# Designing a minibinder against a pyridoxamine 5'-phosphate oxidase domain protein

The target is a pyridoxamine 5'-phosphate oxidase N-terminal domain-containing protein from the Terrabacteria group.

Target sequence: MSRRDQIRMTDEEIRAFLEEQRTLQVATIDHDGYPHLVAMWYVLINDEIAFWTYAKSQKAVNLRRDPRLTCLVEAGQRYDELRGVQVKGKAVMSDDPATVLHLGEAIWERYTGPLNENTRSMVEAQATKRVAIFVKPVEITSWDHRKLGGAY

Starting binder sequence: GVEELIEAVKKFKKSRSDEDAERVMFLISKLFIEGKVDVEEARRITKGADNELIDKLIEFLAQ

Backbone model:
Amino acid sequence: MSRRDQIRMTDEEIRAFLEEQRTLQVATIDHDGYPHLVAMWYVLINDEIAFWTYAKSQKAVNLRRDPRLTCLVEAGQRYDELRGVQVKGKAVMSDDPATVLHLGEAIWERYTGPLNENTRSMVEAQATKRVAIFVKPVEITSWDHRKLGGAY
Amino acid sequence: GVEELIEAVKKFKKSRSDEDAERVMFLISKLFIEGKVDVEEARRITKGADNELIDKLIEFLAQ
Repeated sequence: MSRRDQIRMTDEEIRAFLEEQRTLQVATIDHDGYPHLVAMWYVLINDEIAFWTYAKSQKAVNLRRDPRLTCLVEAGQRYDELRGVQVKGKAVMSDDPATVLHLGEAIWERYTGPLNENTRSMVEAQATKRVAIFVKPVEITSWDHRKLGGAY
Repeated sequence: GVEELIEAVKKFKKSRSDEDAERVMFLISKLFIEGKVDVEEARRITKGADNELIDKLIEFLAQ
């Protein structure tokens, strides 16, 4: 068994890790071929990564031109604690008002707290300038260095 | 306006009430969508308010 096989996460471990972590690193392809890299908040929709962003942002412009993106979620300070999930995928973008709103509400609830009448109205206002991005996986790579050391 | 947000923050710092925090959040959201304040200005104006939900709103707006 290779080290890569030994440290690979199961599907259940990947889902749990993505539900636990809070920051998504998103790389998109700029017009000159350099990666554009930003940190984003995200949610899981049907076990797939989703986020929203300003419709006029650089990442949204990049994804309209080329839908390929790479996402990374990682944790750990020391080598023996490193964990990560990398998703190579293609973006499916939606500007449908209901879709964008529902995604914004999910992000609010995950990161800030329960919605009420006031905060729902705030999310509704913000949704008018945003697009929803759904990441369709092409290849998922994962590692959990806590599995190093053999017998477990 | 921005002056109204500044006064709402001063009031909240004094009262620490939920209602005053909600007023600050409402004004931030409104001024942000109107293009009258950005994330940096919102952080500057709310510096010292020490309220987790206000801070989370501003980070949400940056998304």

All structures and outcomes here are computed predictions, not experimental measurements.

## S29H

What happens to binding in the S29H mutant? It is predicted to fall sharply. In the starting design, Ser29 on binder helix 2 rests against target Met122 and hydrogen-bonds to target Gln126. With histidine there, no reliable bound structure emerges. The larger ring may not fit among its present neighbours, and the starting design remains the running best.

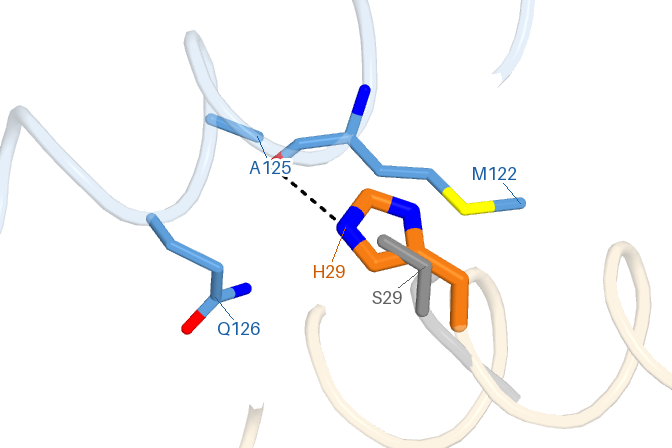
S29H beside target Met122, Ala125 and Gln126, with the old side chain in gray, the new one in orange and the target's residues in blue. Dashes in these pictures mark polar contacts in a single prediction; some don't hold up in repeat predictions, and the text doesn't count them.

## E40Y

True or false: relative to the running best, E40Y would favor binding to the target? False; predicted binding is about the same. Position 40, on binder helix 3, makes no lasting contact with the target as either glutamate or tyrosine. Elsewhere, binder Phe32 loses touch with target Tyr54 at no evident cost. The replacement is not kept.

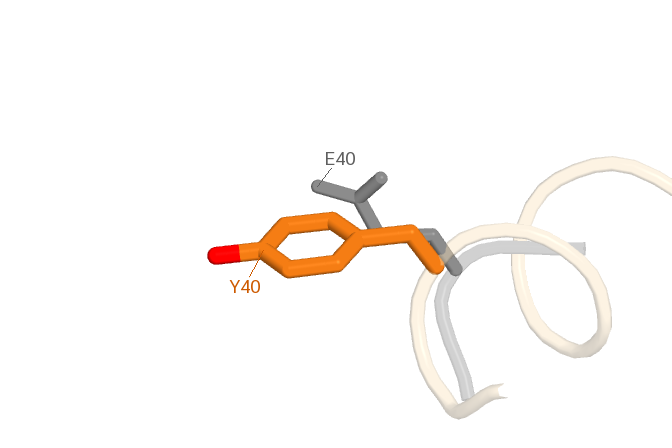
E40Y on the binder, with no target residue close enough to be drawn.

## F60S

Is F60S a neutral change as far as binding goes? No, it is predicted to be detrimental. Phe60, on binder helix 4, nestles among target Trp41, Trp52, Ile107, Trp108, Val123 and Gln126. Serine still touches Trp41 and Trp108, and it hydrogen-bonds to Gln126 and, through its backbone, to target Arg130.

Binder Leu53 and Lys56 gain contacts, while Ser29, Phe32 and Ile33 lose some. The new interactions apparently cannot make up for emptying a largely hydrophobic pocket, so Phe60 stays.

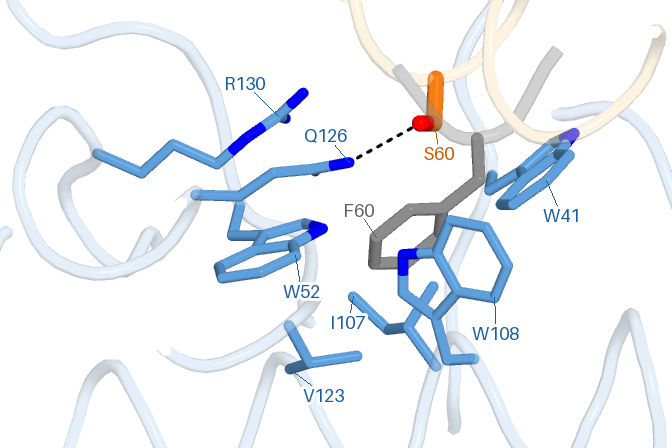
F60S among target Trp41, Trp52, Ile107, Trp108, Val123, Gln126 and Arg130.

## K36E

Is K36E bad news for binding? No, it is good news: predicted binding rises. Position 36 lies in a binder loop, and neither lysine nor glutamate steadily touches the target, so contacts do not explain the gain. The charge reversal might improve longer-range electrostatics. This mutant becomes the running best.

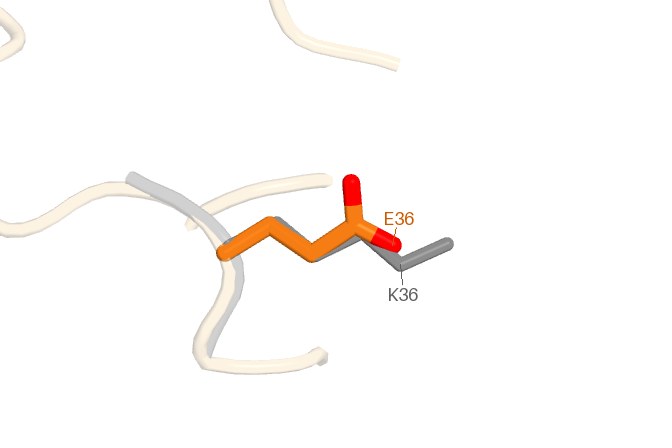
K36E on the binder, with no target residue near enough to appear.

## S29H on the K36E background

What happens to binding when S29H is added to the design carrying Glu36? It likely drops a long way. The replacement again removes the serine that meets target Met122 and Gln126, and the binder cannot be placed on the target with any certainty. The loop change evidently does not help histidine fit, and the running best keeps Ser29.

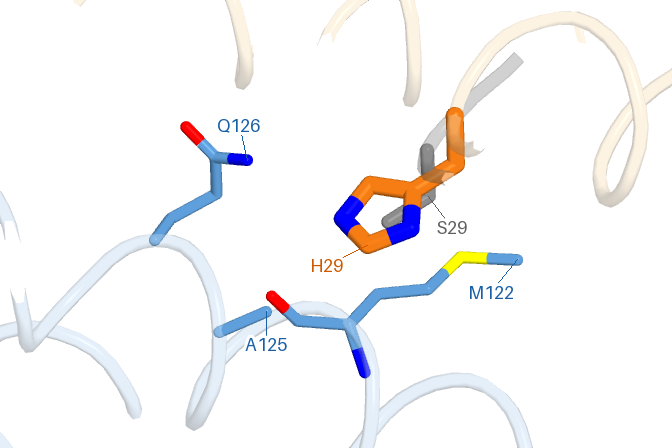
S29H near target Met122, Ala125 and Gln126.

## Q63Y

True or false: Q63Y would improve on the binding of the running best? False; it is expected to weaken binding. Gln63, the binder's last residue, lies against target Trp41 and hydrogen-bonds to its backbone. Tyrosine gives up that bond, spreads across target Ala39, Met40 and Trp41, and bonds through its own backbone to target Arg130.

Binder Lys56 also gains a hydrogen bond to the backbone of target Thr112, while binder Ser29 loses its bond to Gln126. The lost bonds may matter more than the broader packing. Gln63 is retained.

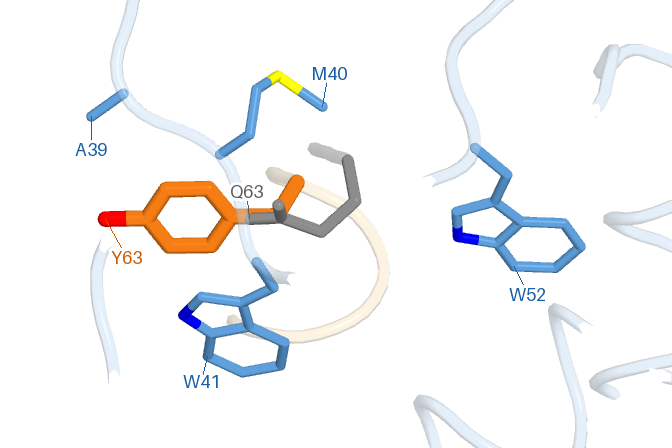
Q63Y with target Ala39, Met40, Trp41 and Trp52.

## M25W

Is M25W neutral for binding? No, it is predicted to be very harmful. In the running best, Met25 on binder helix 2 lies against target Trp108 and Met122. The tryptophan mutant yields no trustworthy complex, so its contacts are unknown. A rigid, bulky ring plausibly cannot settle where flexible methionine does, and the replacement is dropped.

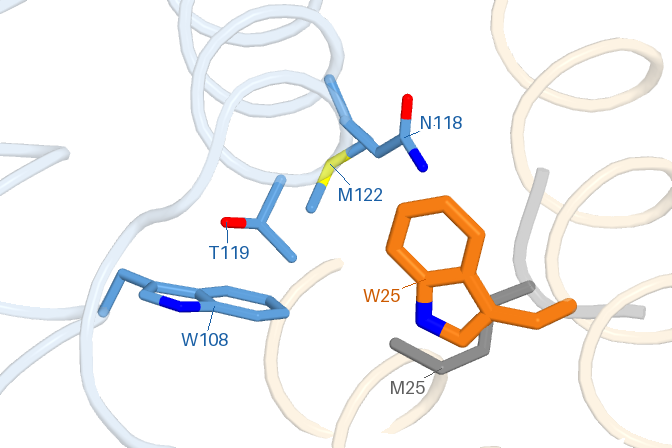
M25W with target Trp108, Asn118, Thr119 and Met122.

## F26L, I33N and K56G

Are F26L, I33N and K56G together bad news for binding? No, modelled binding improves. On binder helix 2, Phe26 only grazes target Met122, whereas leucine settles against both Asn118 and Met122. Ile33, on the same helix, touches target Ala125, Gln126 and Lys129 and bonds to Lys129 through its backbone. Asparagine trades these contacts for a hydrogen bond to Gln126.

On helix 4, Lys56 leans on target Thr112, while glycine merely brushes Thr112 and Trp41. Target Gln126 also regains contact with binder Phe60 and loses its bond to binder Ser29. No single replacement can be credited, and all three pass into the new running best.

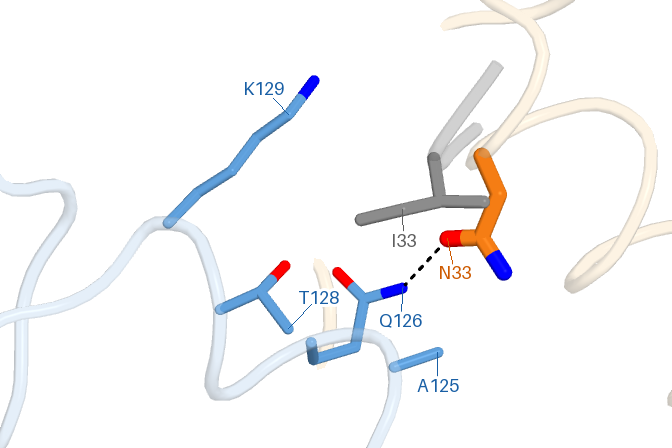
I33N with target Ala125, Gln126, Thr128 and Lys129.

## F60Y

What happens to binding in the F60Y mutant? It likely stays put. Tyrosine keeps all the pocket contacts of binder Phe60 and adds a hydrogen bond to the backbone of target Gly104. That bond may only repay the cost of burying a hydroxyl group. Set beside F60S, this suggests that the ring filling the pocket is what matters. The running best keeps phenylalanine.

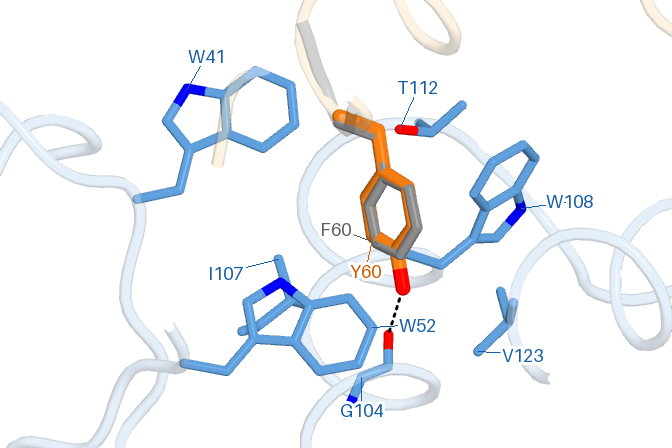
F60Y among target Trp41, Trp52, Gly104, Ile107, Trp108, Thr112 and Val123.

## E22K

True or false: relative to the running best, E22K would favor binding? False; it is predicted to disfavor binding strongly. Glu22, on binder helix 2, hydrogen-bonds to target Asn118, which lysine hardly touches. A carboxylate can accept a hydrogen bond from the asparagine amide and lysine's charged tip cannot, which may explain part of the loss.

Elsewhere, the binder's backbone gains a bond from Asn33 to target Lys129 and loses one from Leu61 to target Tyr54. Glu22 stays.

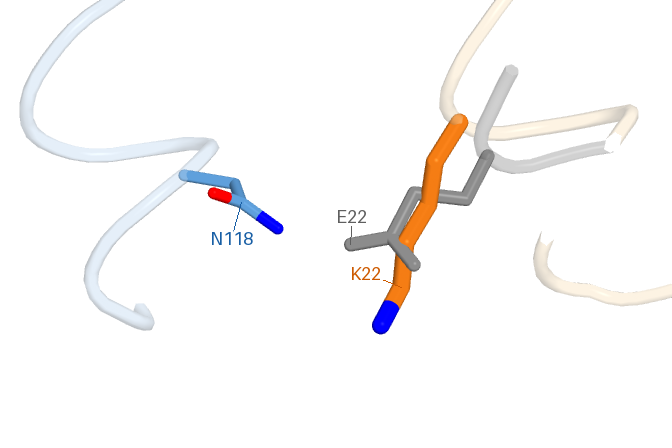
E22K next to target Asn118.

## F32V

Is F32V a neutral change for binding? No, the computed effect is detrimental. In the running best, Phe32 on binder helix 2 rests on target Gln126, while the shorter valine only skims target Lys129. The hydrogen bonds from binder Asn33 to Gln126 and from the binder's Leu61 backbone to target Tyr54 also disappear. The ring may help hold this part of the interface in position, and it is retained.

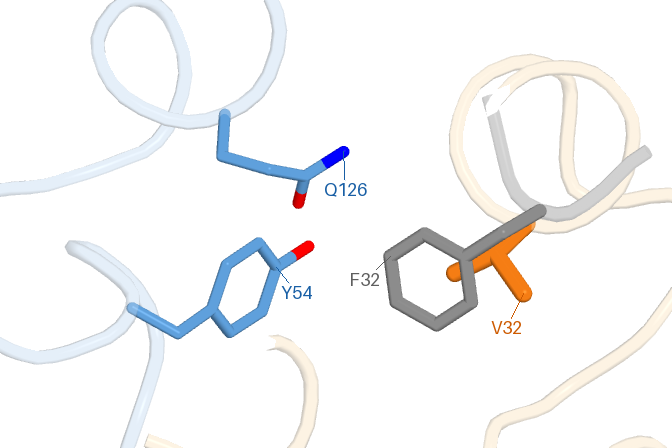
F32V with target Tyr54 and Gln126.

## L26Y

Is L26Y bad news for binding? Yes, predicted binding suffers. Binder Leu26 fits against target Asn118 and Met122, but tyrosine makes only glancing contact with Met122, much as the original phenylalanine does. Binder Glu22 loses its hydrogen bond to Asn118, and binder Leu61 its backbone bond to target Tyr54. This spot seems to suit an aliphatic side chain better than a ring, and Leu26 stays.

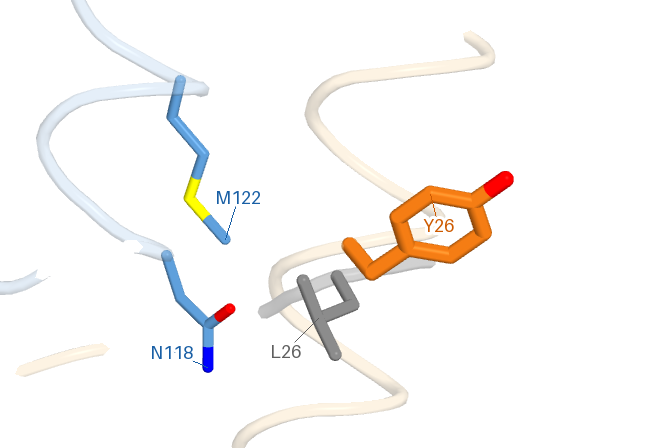
L26Y with target Asn118 and Met122.

## F32D, L61A and Q63M

What happens to binding in the mutant combining F32D, L61A and Q63M? It likely falls steeply. In the running best, binder Phe32 and Leu61 (on helix 4) both touch target Gln126, the Leu61 backbone bonds to target Tyr54 and Arg130, and binder Gln63 bonds to the backbone of target Trp41.

The mutant has no dependable bound structure. Losing two large hydrophobic side chains and a hydrogen-bonding amide at once may be too much, though the blame cannot be divided among them. None of the three replacements is kept.

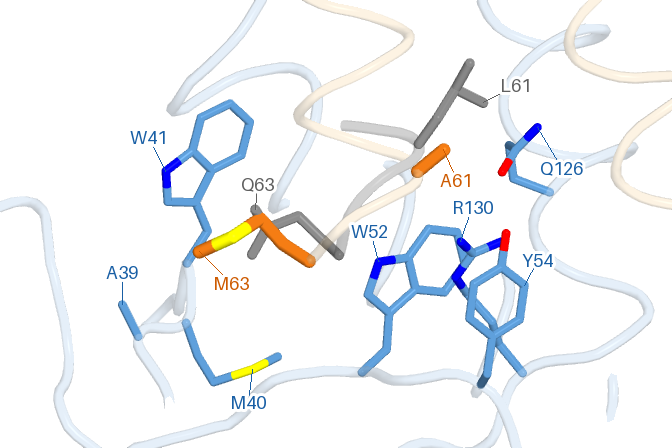
Q63M and L61A with target Ala39, Met40, Trp41, Trp52, Tyr54, Gln126 and Arg130.

## E22V

True or false: E22V would strengthen binding over the running best? False; binding is expected to weaken. Valine at binder position 22 touches target Asn118 but cannot reproduce glutamate's hydrogen bond, and binder Ser29 loses contact with target Met122. The penalty is smaller than with lysine, which suggests that losing the bond hurts and that a positive charge may hurt further. Glu22 is kept.

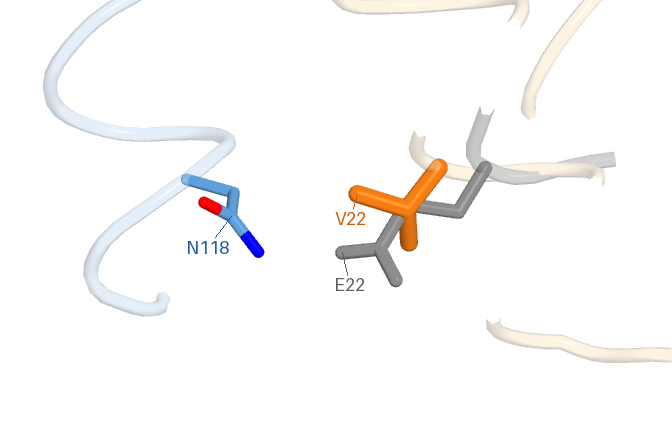
E22V next to target Asn118.

## E59W

Is E59W neutral as far as binding goes? No, it is predicted to be severely detrimental. Glu59, on binder helix 4, lies against target Trp41, and so does the tryptophan that replaces it. The contacts therefore leave the drop unexplained, although the lost negative charge or the added bulk could contribute. The running best is unchanged.

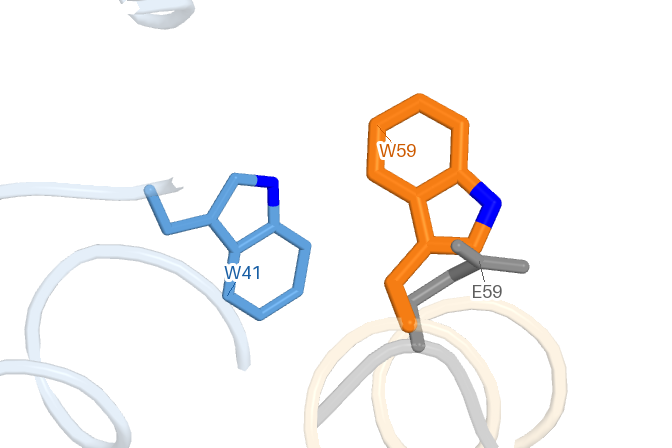
E59W beside target Trp41.

## S29H on the F26L, I33N, K36E and K56G background

Is S29H bad news for binding in this background? No, here it is good news: predicted binding rises. In the running best, binder Ser29 touches target Met122 but no longer bonds to Gln126. Histidine lies against both and restores a hydrogen bond to Gln126, although binder Phe32 loses its contact with that residue.

Only F26L, I33N and K56G separate this mutant from the previous S29H mutant. Positions 26 and 33 lie about a helical turn to either side of 29, so their new side chains may make room for the ring, though neither is tested alone. This mutant becomes the running best.

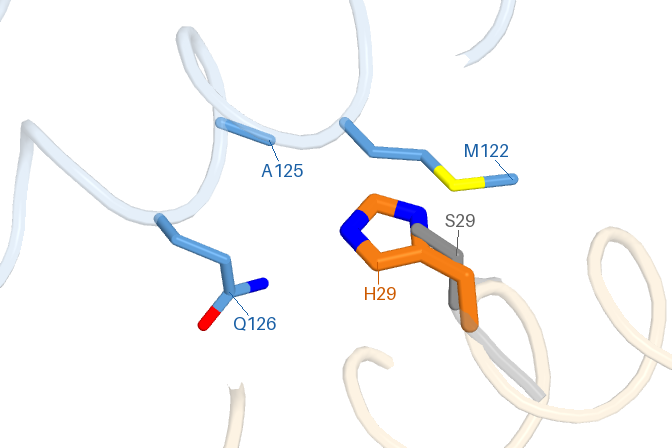
S29H with target Met122, Ala125 and Gln126.

## M25Y

What happens to binding in the M25Y mutant? It is predicted to go down sharply. Binder Met25 rests on target Trp108, whereas tyrosine lies against target Thr119 and Met122. Binder Leu53 switches from target Thr112 to Trp108, and binder His29 loses its packing against target Gln126. As with M25W, an aromatic ring seems a poor substitute for a flexible chain here. The replacement is not kept.

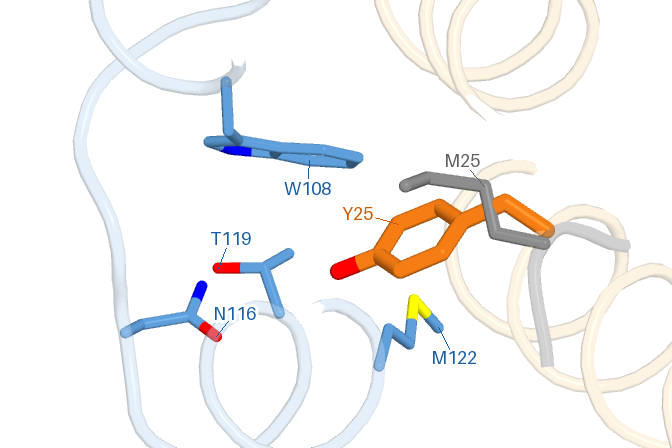
M25Y with target Trp108, Asn116, Thr119 and Met122.

## The design carrying F26L, S29H, I33N, K36E and K56G

The best design overall carries these five replacements. It is predicted to bind far better than the starting design, and its interface is modelled with confidence.

Final binder sequence: GVEELIEAVKKFKKSRSDEDAERVMLLIHKLFNEGEVDVEEARRITKGADNELIDGLIEFLAQ

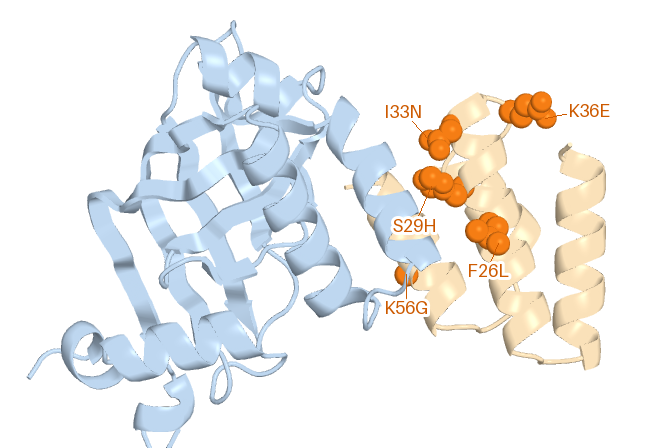
The whole final complex, with the target in pale blue, the binder in pale orange and the side chains that differ from the start as orange spheres.

## What this target wants from a binder

The predictions favor an interface carried by binder helices 2 and 4. On helix 4, position 60 calls for an aromatic ring, phenylalanine or tyrosine, in the pocket lined by target Trp41, Trp52, Ile107, Trp108 and Val123. Binder Leu53, Leu57 and Leu61 add packing around it, and the Leu61 backbone bonds to target Tyr54 and Arg130. Beside target Trp41, the polar binder residues Glu59 and Gln63 fare better than the aromatics tried.

On helix 2, the predictions favor glutamate at 22 to bond with target Asn118, flexible methionine at 25 against Trp108, leucine at 26 against Asn118 and Met122, and phenylalanine over valine at 32. Binder His29 and Asn33 both hydrogen-bond to target Gln126, but histidine helps only in the background containing Leu26, Asn33 and Gly56. Away from the interface, glutamate is preferred to lysine at binder position 36.

The modelled results argue against shrinking binder Phe60 or Phe32, giving up the carboxylate at 22, or putting bulky aromatics at 25, 26, 59 or 63. They also favor judging each replacement together with its neighbours, since the same side chain can harm one design and improve another.